# Tuning an antibody against the BRCT domain of a DNA ligase

The starting design is an antibody Fv that sits on a loop-rich face of its target, the BRCT domain of DNA ligase from Orientia tsutsugamushi.

Target sequence: GDNLLLSNQTIVFTGTFATVSRSEIKVQAEKLGAKVGTQVSNNTDLLVVGNKAGNKLQKAQQLGIKIINEEEWIKMVNEL

Starting design: VH: QVQLVQSGAEVKKPGASVKVSCKAFGYNFLSYYLHWVRQAPGQGLEWVGWILPALGLTNYAQKFQGRVTMTRDTSISTAYMELSRLRSDDTAVYYCARRGKIGGGSRVFDYWGQGTMVTVSS VL: DIQMTQSPSSVSASVGDRVTIACRASQSISNNLNWYQQRPGKAPQLLIYAASTLHSGVPSRFSGSGSGTDFTLTINSLQPEDFATYYCQQVYINPITFGGGTKLEIK

Modelled complex:
């Protein structure tokens, strides 16, 4: 059900990450119960940006979606 | 059964702070956004902000930036909203509300606390 | 921010009447609109989500319509328990915002 820490969350990852691959960060989020989306929409709860973020960052800003960077993501997950 | 139970009414003087609590029952407190909404007497609903308890991540309405702090205690499934430098126009009922996703992802406030009256008067 | 304008601000009606409440968004929100009912002294309760879908347990006399910027809540054959304040809410662009409310009073 919804007993995982990030259950009911839709997260999008964009750009290039310095410490993990895109596939690794996706698996990490999924193990915590998140749904990993490929596009930013009004259903997106969080955008995690790496380097060279592009159109997804602009869309998230337009929709008012919370944006955090790779360092913030890693810190939050490690404090779980 | 899903339930949100809020702390009792508060009377404060201008310049003081207030901290309202919202204790969650019957669901996974960590994985749902919890929103705070206020309603001044005879007025409509005004969004204050949200917290995602699993991450402690918050987002505040611009009007409240610098005056509001939202926190949680995960061990007792309780969220808090603290509003500082109170003034008379902060007099309102403050609600916590869970943001659910239903019907293929639609976002709704499906469960609300009973409300906490905060009165700011000299 | 998206402004939500409700009209009318209040309406007087009799039991059995049909009432229509309007909600207009300052920009398109597709179908990302909810309706809530608030009885005096109580927290709001969800009635309709996704513009037109009734929440579980809501009587069929309630209906919602609209998309884009213009939305309507209709109550057919008003009952005594329907006298309350109704709020629309957009959930498309953060911050989420509410309409100013429509108070439905018994004539």
């Amino acid at each position: 059900g919804d007993n995982l820490l990030l259950s009911n969350q839709t997260i999008v990852f964009t750009g290039t990450f310095a410490t993990v691959s895109r596939s690794e960060i996706k698996v990490q989020a999924e193990k915590l119960g998140a749904k990993v989306g490929t596009q930013v929409s009004n259903n997106t709860d969080l955008l995690v940006v790496g380097n060279k973020a592009g159109n997804k960052l602009q869309k998230a800003q337009q929709l008012g979606i919370k944006i955090i960077n790779e360092e913030e993501w890693i810190k939050m997950v490690n404090e779980l | 059964q899903v339930q949100l139970v809020q702390s009792g009414a508060e009377v404060k003087k201008p310049g003081a702070s207030v901290k309202v609590s919202c204790k969650a029952f019957g669901y996974n407190f960590l994985s749902y956004y919890l929103h705070w909404v206020r309603q001044a007497p005879g007025q409509g609903l005004e969004w204050v902000g949200w917290i995602l308890p699993a991450l402690g991540l918050t987002n505040y309405a611009q009007k409240f930036q610098g005056r509001v702090t939202m926190t949680r205690d995960t061990s007792i499934s309780t969220a808090y909203m603290e509003l500082s430098r109170l003034r008379s126009d902060d007099t309102a009922v403050y609600y916590c509300a869970r943001r659910g996703k239903i019907g293929g992802g639609s976002r709704v406030f499906d469960y609300w606390g009973q409300g906490t009256m905060v009165t700011v008067s000299s | 921010d998206i402004q939500m304008t409700q009209s009318p601000s209040s309406v007087s009606a009799s039991v059995g009447d049909r009432v229509t409440i309007a909600c207009r968004a300052s920009q398109s929100i597709s179908n990302n609109l909810n309706w809530y009912q608030q009885r005096p002294g109580k927290a709001p309760q969800l009635l309709i989500y996704a513009a037109s879908t009734l929440h579980s347990g809501v009587p069929s006399r309630f209906s919602g319509s609209g998309s884009g910027t213009d939305f309507t809540l209709t109550i057919n054959s008003l009952q005594p328990e329907d006298f309350a304040t109704y709020y629309c809410q957009q959930v498309y662009i953060n911050p989420i915002t509410f309409g100013g409310g429509t108070k439905l009073e018994i004539k």

Numbering is sequential along each chain, with no antibody scheme applied. Binder residues are marked heavy or light, and all others belong to the target.

CDR-H1 lies along the target's N-terminal stretch, from D2 to Q9, and CDR-H2 covers L6, K66, M76 and L80. CDR-H3 reaches T10, N42 and D45, while the light chain meets N42, L63 and G64.

All structures and outcomes here are computed, and none is confirmed by experiment. Each variant is made from the best design so far, called the template, and compared with it.

## 1. Light N94→Y

Is light N94→Y deleterious to binding? No, it is predicted to be advantageous.

The asparagine rests against G64 and hydrogen-bonds to its backbone. Tyrosine gives up that bond but still lies on G64, and the main-chain bond to L63 survives. A flat ring may cover an exposed glycine better, although heavy-chain contacts also shift, so the cause is uncertain. This variant becomes the template.

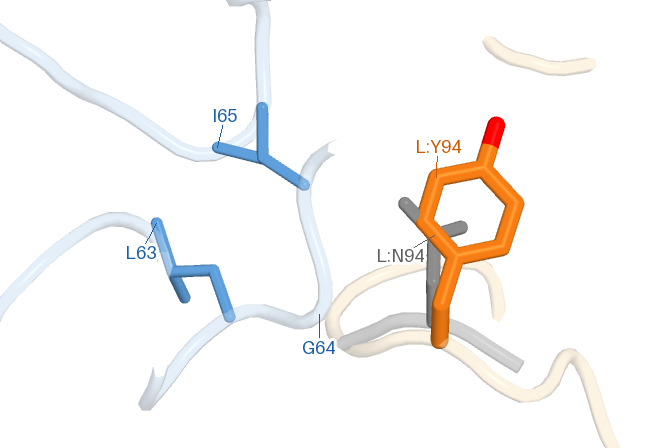
Light N94→Y, with the old side chain in gray, the new one in orange, and target L63, G64 and I65 in blue. Here and below, any dashes link polar atoms that lie close in one sampled model; the text follows the consensus of the predictions, so the two can differ.

## 2. Heavy R107→Y

What does heavy R107→Y do to binding? It severely impairs predicted binding.

In the template, this CDR-H3 arginine leans on N42 and hydrogen-bonds to the backbones of N42 and T44. The tyrosine variant cannot be placed reliably on the target, so its contacts are unknown. A rigid, neutral ring probably cannot stand in for a flexible, charged donor. The arginine stays.

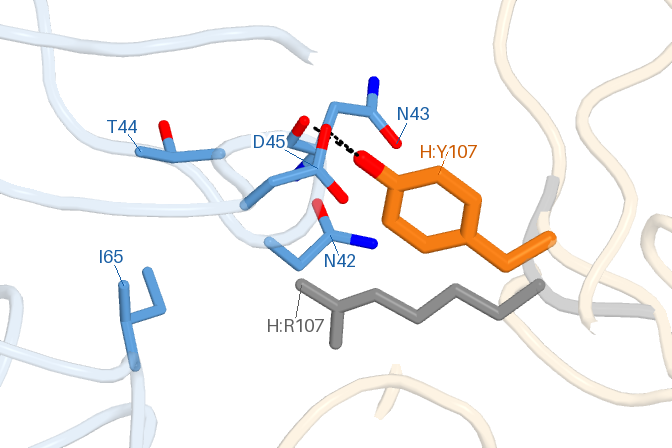
Heavy R107→Y beside target N42, N43, T44, D45 and I65.

## 3. Heavy R99→W

Could heavy R99→W strengthen the binder's hold? No, modelled binding falls sharply.

This arginine, also in CDR-H3, forms a salt bridge with D45. Tryptophan removes the charge and adds bulk, and no dependable binding arrangement emerges. Either change could be responsible, and the mutation is dropped.

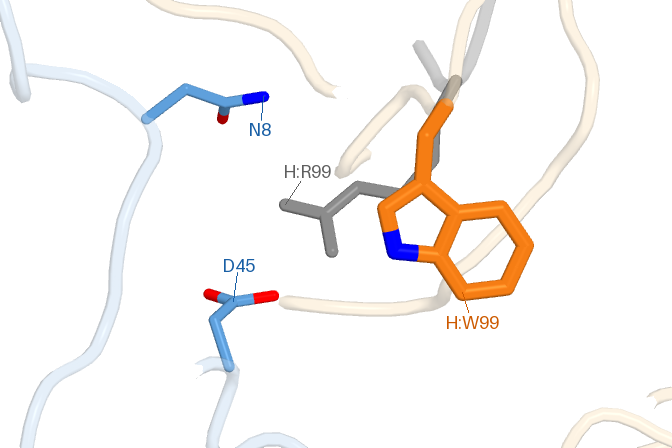
Heavy R99→W with target N8 and D45.

## 4. Heavy R107→K

Would you expect heavy R107→K to help the binder engage? No, predicted engagement is about the same.

Lysine keeps the hydrogen bond to the N42 backbone but loses the one to T44. Elsewhere, heavy Y33 and heavy K101 gain bonds to the backbones of D45 and N43, respectively. Set beside tyrosine, this suggests that a long, positively charged donor is what matters. The template keeps its arginine.

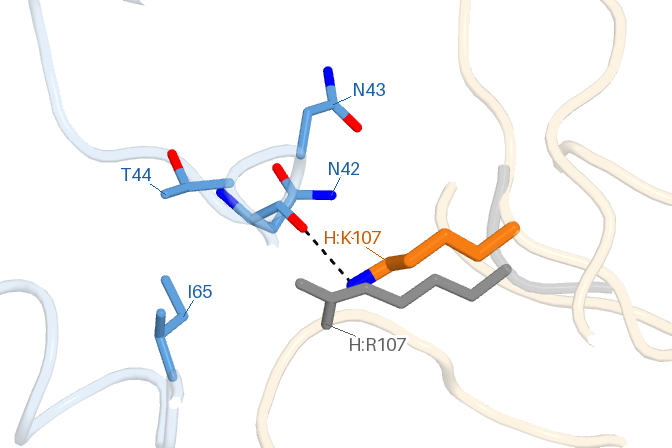
Heavy R107→K near target N42, N43, T44 and I65.

## 5. Heavy R107→L

Does heavy R107→L improve affinity? No, computed affinity drops steeply.

A leucine side chain cannot make the arginine's hydrogen bonds to the N42 and T44 backbones, and the variant has no convincing placement. Of the three replacements, only lysine is tolerated, which supports a need for reach and positive charge at this loop. The template is unchanged.

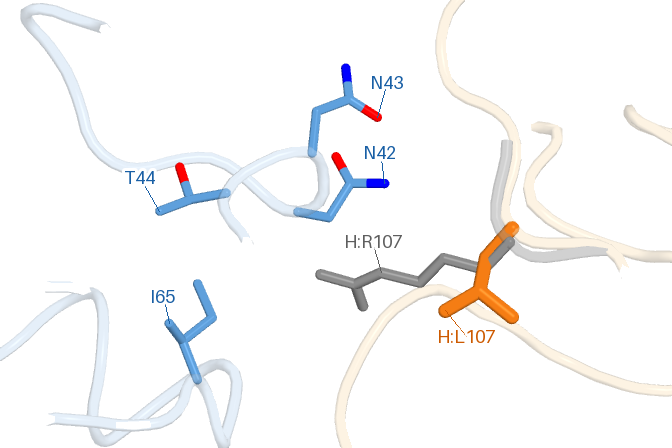
Heavy R107→L, laid onto the template's pose, with target N42, N43, T44 and I65.

## 6. Heavy N28→F

Does heavy N28→F harm binding? No, it brings a large predicted gain.

The CDR-H1 asparagine hydrogen-bonds to the backbone of D2. Phenylalanine instead spreads across N3, L4 and L5. Covering this partly hydrophobic stretch is plausibly worth more than a hydrogen bond for which water can compete. The mutation joins light Y94 in the template.

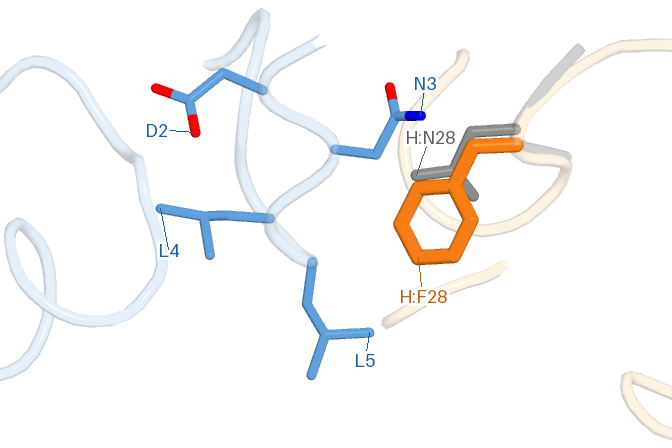
Heavy N28→F alongside target D2, N3, L4 and L5.

## 7. Heavy R99→G

How does heavy R99→G affect binding? It greatly weakens modelled binding.

In the current template, the arginine bonds to the N8 backbone as well as pairing with D45. Glycine has no side chain for either job, and the fit to the target becomes uncertain. Since both a bulky and a tiny replacement fare badly, losing the arginine's interactions is a likelier cause than crowding. Heavy R99 remains.

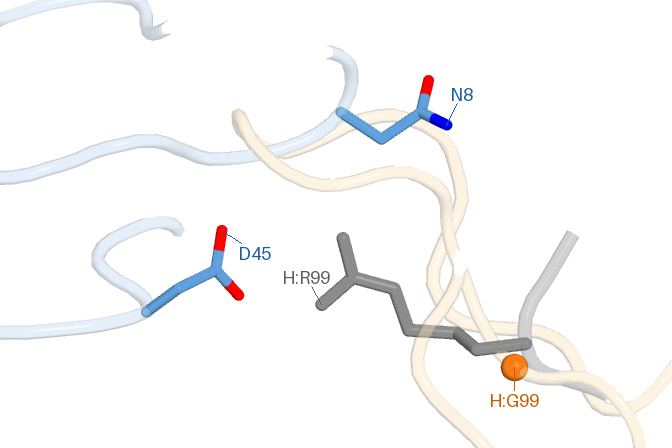
Heavy R99→G, superimposed on the template's pose, with target N8 and D45.

## 8. Heavy F28→K

Could heavy F28→K boost binding? No, it is expected to reduce binding greatly.

A lysine near the acidic D2 might look attractive, yet it only grazes D2 and N3, and the ring's contact with L4 and L5 is gone. This spot appears to reward nonpolar coverage over charge. The phenylalanine is kept.

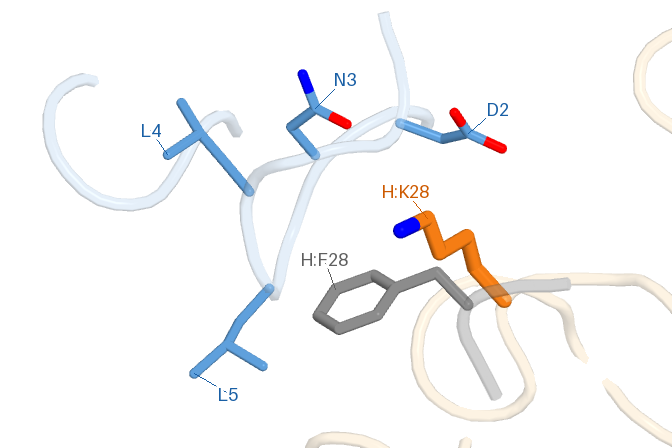
Heavy F28→K with target D2, N3, L4 and L5.

## 9. Heavy L57→Y

Should heavy L57→Y help the binder engage? No, it is predicted to hinder engagement badly.

The CDR-H2 leucine nestles against L46, K66 and M76. Tyrosine keeps the first two but trades M76 for I68. Its larger ring and polar hydroxyl may suit this mostly hydrophobic patch poorly, even though it still makes contact. The leucine stays.

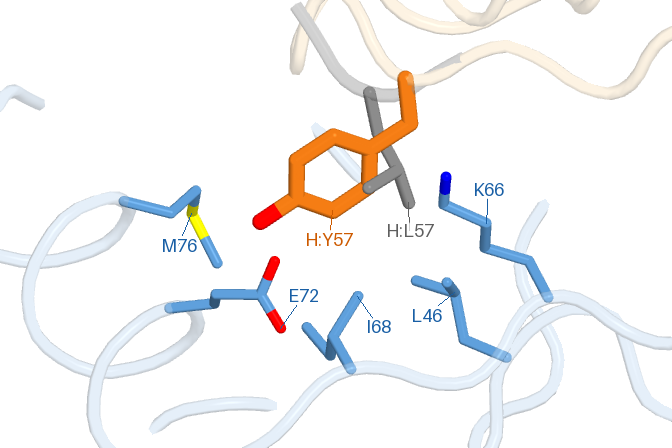
Heavy L57→Y among target L46, K66, I68, E72 and M76.

## 10. Heavy L30→I

Can you tell whether heavy L30→I improves affinity? It does not, and predicted affinity drops.

Both side chains rest on L5, so the contacts do not explain the loss. Isoleucine branches closer to the backbone, which might alter the fit of CDR-H1. The mutation is not carried forward.

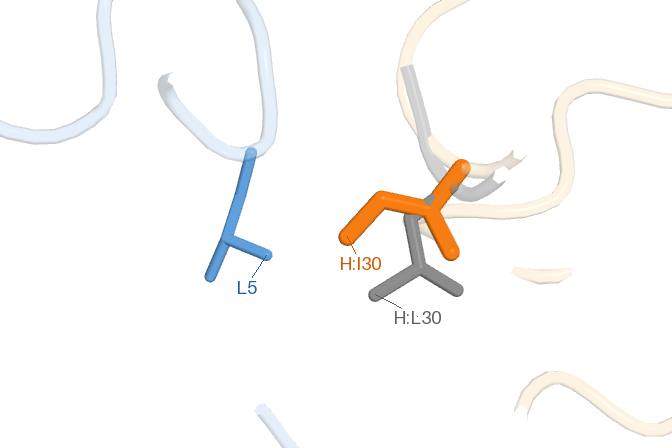
Heavy L30→I next to target L5.

## 11. Heavy Y33→Q

Is heavy Y33→Q detrimental to binding? No, modelled binding improves.

Tyrosine hydrogen-bonds to Q9 and lies against Q9 and D45, whereas glutamine hydrogen-bonds to both. Its neighbors gain contacts too: heavy F28 touches D2, heavy S31 bonds to N8, and heavy Y32 bonds to D2. Meanwhile, heavy K101 lets go of N8, and heavy R107 loses its bond to T44.

The slimmer amide may match this polar site better and let CDR-H1 settle against the target. This variant is the new template.

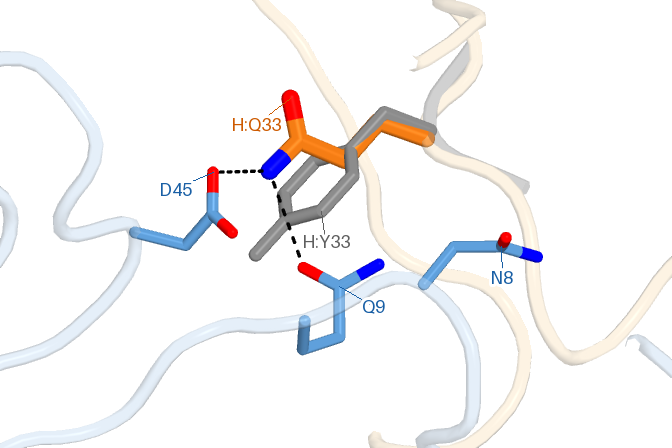
Heavy Y33→Q with target N8, Q9 and D45.

## 12. Light Y92→F

What happens to binding with light Y92→F? It is predicted to stay essentially unchanged.

Either ring sits against N42, which suggests that the tyrosine's hydroxyl contributes little. The template retains tyrosine.

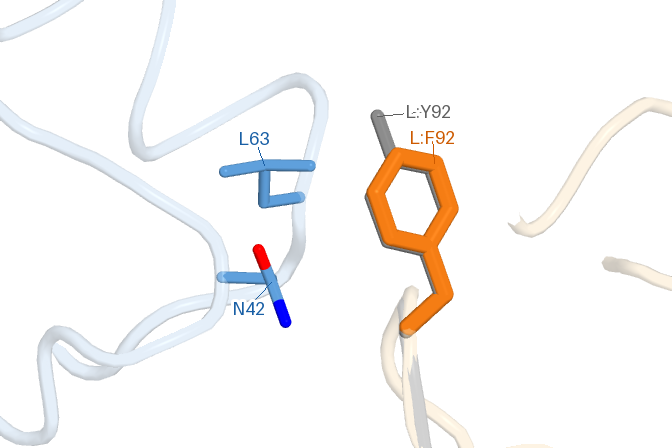
Light Y92→F beside target N42 and L63.

## 13. Heavy Y32→H

Might heavy Y32→H tighten binding? No, computed binding stays roughly level.

Tyrosine touches D2 and N8 and hydrogen-bonds to D2. Histidine leaves D2 but stays against N8 and bonds there instead. One polar contact seems to compensate for the other, and the template stands.

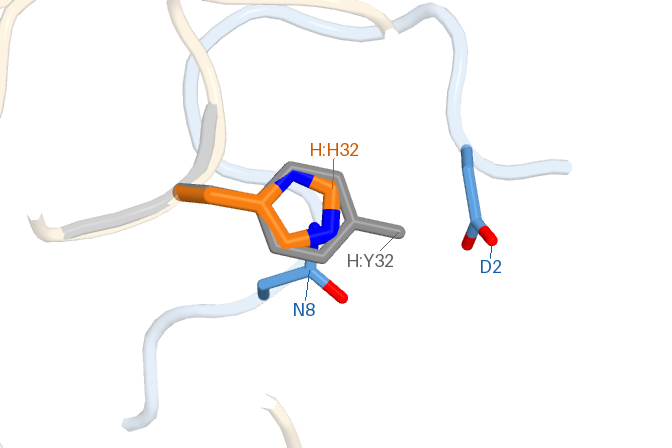
Heavy Y32→H with target D2 and N8.

## 14. Heavy S31→E

Would heavy S31→E aid engagement? No, modelled engagement seems unaffected.

Glutamate exchanges serine's hydrogen bond to the D2 backbone for one to S7, keeping a side-chain bond to N8 and the main-chain bonds to N8 and Q9. Heavy Y32 loses its bond to D2, while CDR-H3 regains contacts with N8 and T44. Gains and losses apparently cancel, and serine remains.

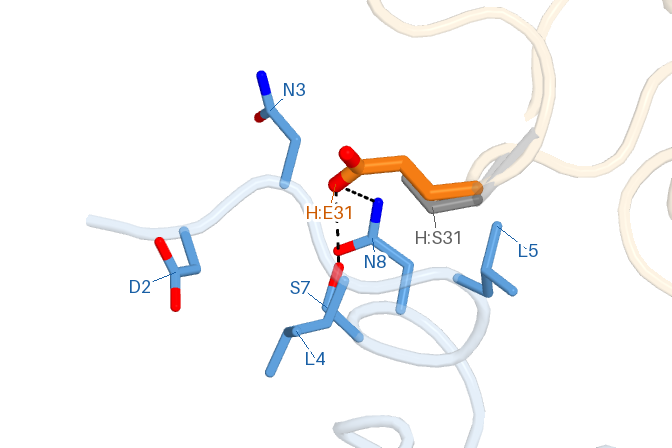
Heavy S31→E near target D2 through L5, S7 and N8.

## 15. Light I93→Q

Does light I93→Q raise affinity? No, predicted affinity holds about steady.

Isoleucine and glutamine both lean on L63. The nonpolar part of glutamine's side chain may be enough for this contact. The mutation is not adopted.

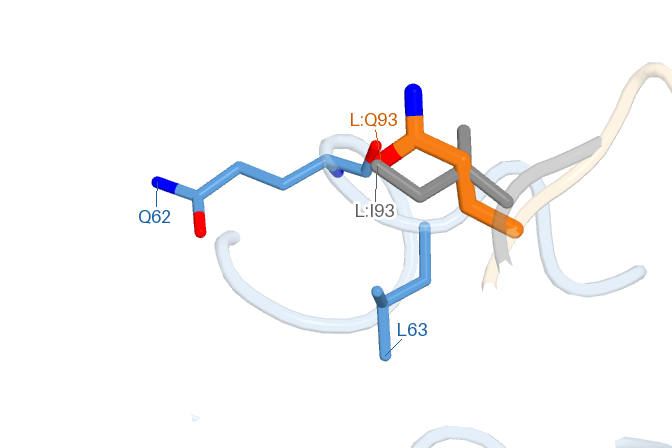
Light I93→Q beside target Q62 and L63.

## The resulting design

The best design is variant 11, carrying light N94→Y + heavy N28→F + heavy Y33→Q. It is predicted to bind far better than the starting design, and its interface is modelled with confidence.

Final design: VH: QVQLVQSGAEVKKPGASVKVSCKAFGYFFLSYQLHWVRQAPGQGLEWVGWILPALGLTNYAQKFQGRVTMTRDTSISTAYMELSRLRSDDTAVYYCARRGKIGGGSRVFDYWGQGTMVTVSS VL: DIQMTQSPSSVSASVGDRVTIACRASQSISNNLNWYQQRPGKAPQLLIYAASTLHSGVPSRFSGSGSGTDFTLTINSLQPEDFATYYCQQVYIYPITFGGGTKLEIK

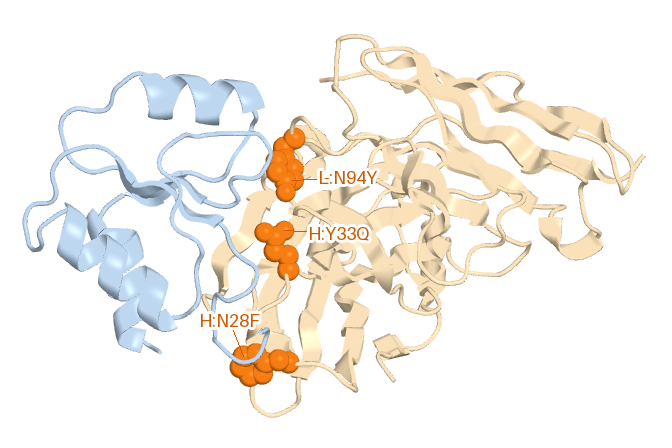
The whole final complex, with the target in pale blue, the binder in pale orange, and the side chains that differ from the start as orange spheres.

## What this target wants from a binder

Around N42 and D45, the predictions favor long, positively charged side chains. Heavy R99 pairs with D45, as does heavy K101, which is never varied here, and heavy 107 takes arginine or lysine to reach the N42 backbone. At heavy 33, a glutamine that bonds to both Q9 and D45 is preferred over tyrosine.

On the less polar surfaces, they favor a closely matched shape: phenylalanine at heavy 28 across the N-terminal stretch, leucine at heavy 30 on L5, and leucine at heavy 57 against L46, K66 and M76. Tyrosine at light 94, over G64, also helps. Heavy 31, heavy 32, light 92 and light 93 each tolerate the one alternative tried, without benefit.

The predictions argue against uncharged replacements at heavy 99 or heavy 107, lysine at heavy 28, tyrosine at heavy 57, and even the conservative switch to isoleucine at heavy 30.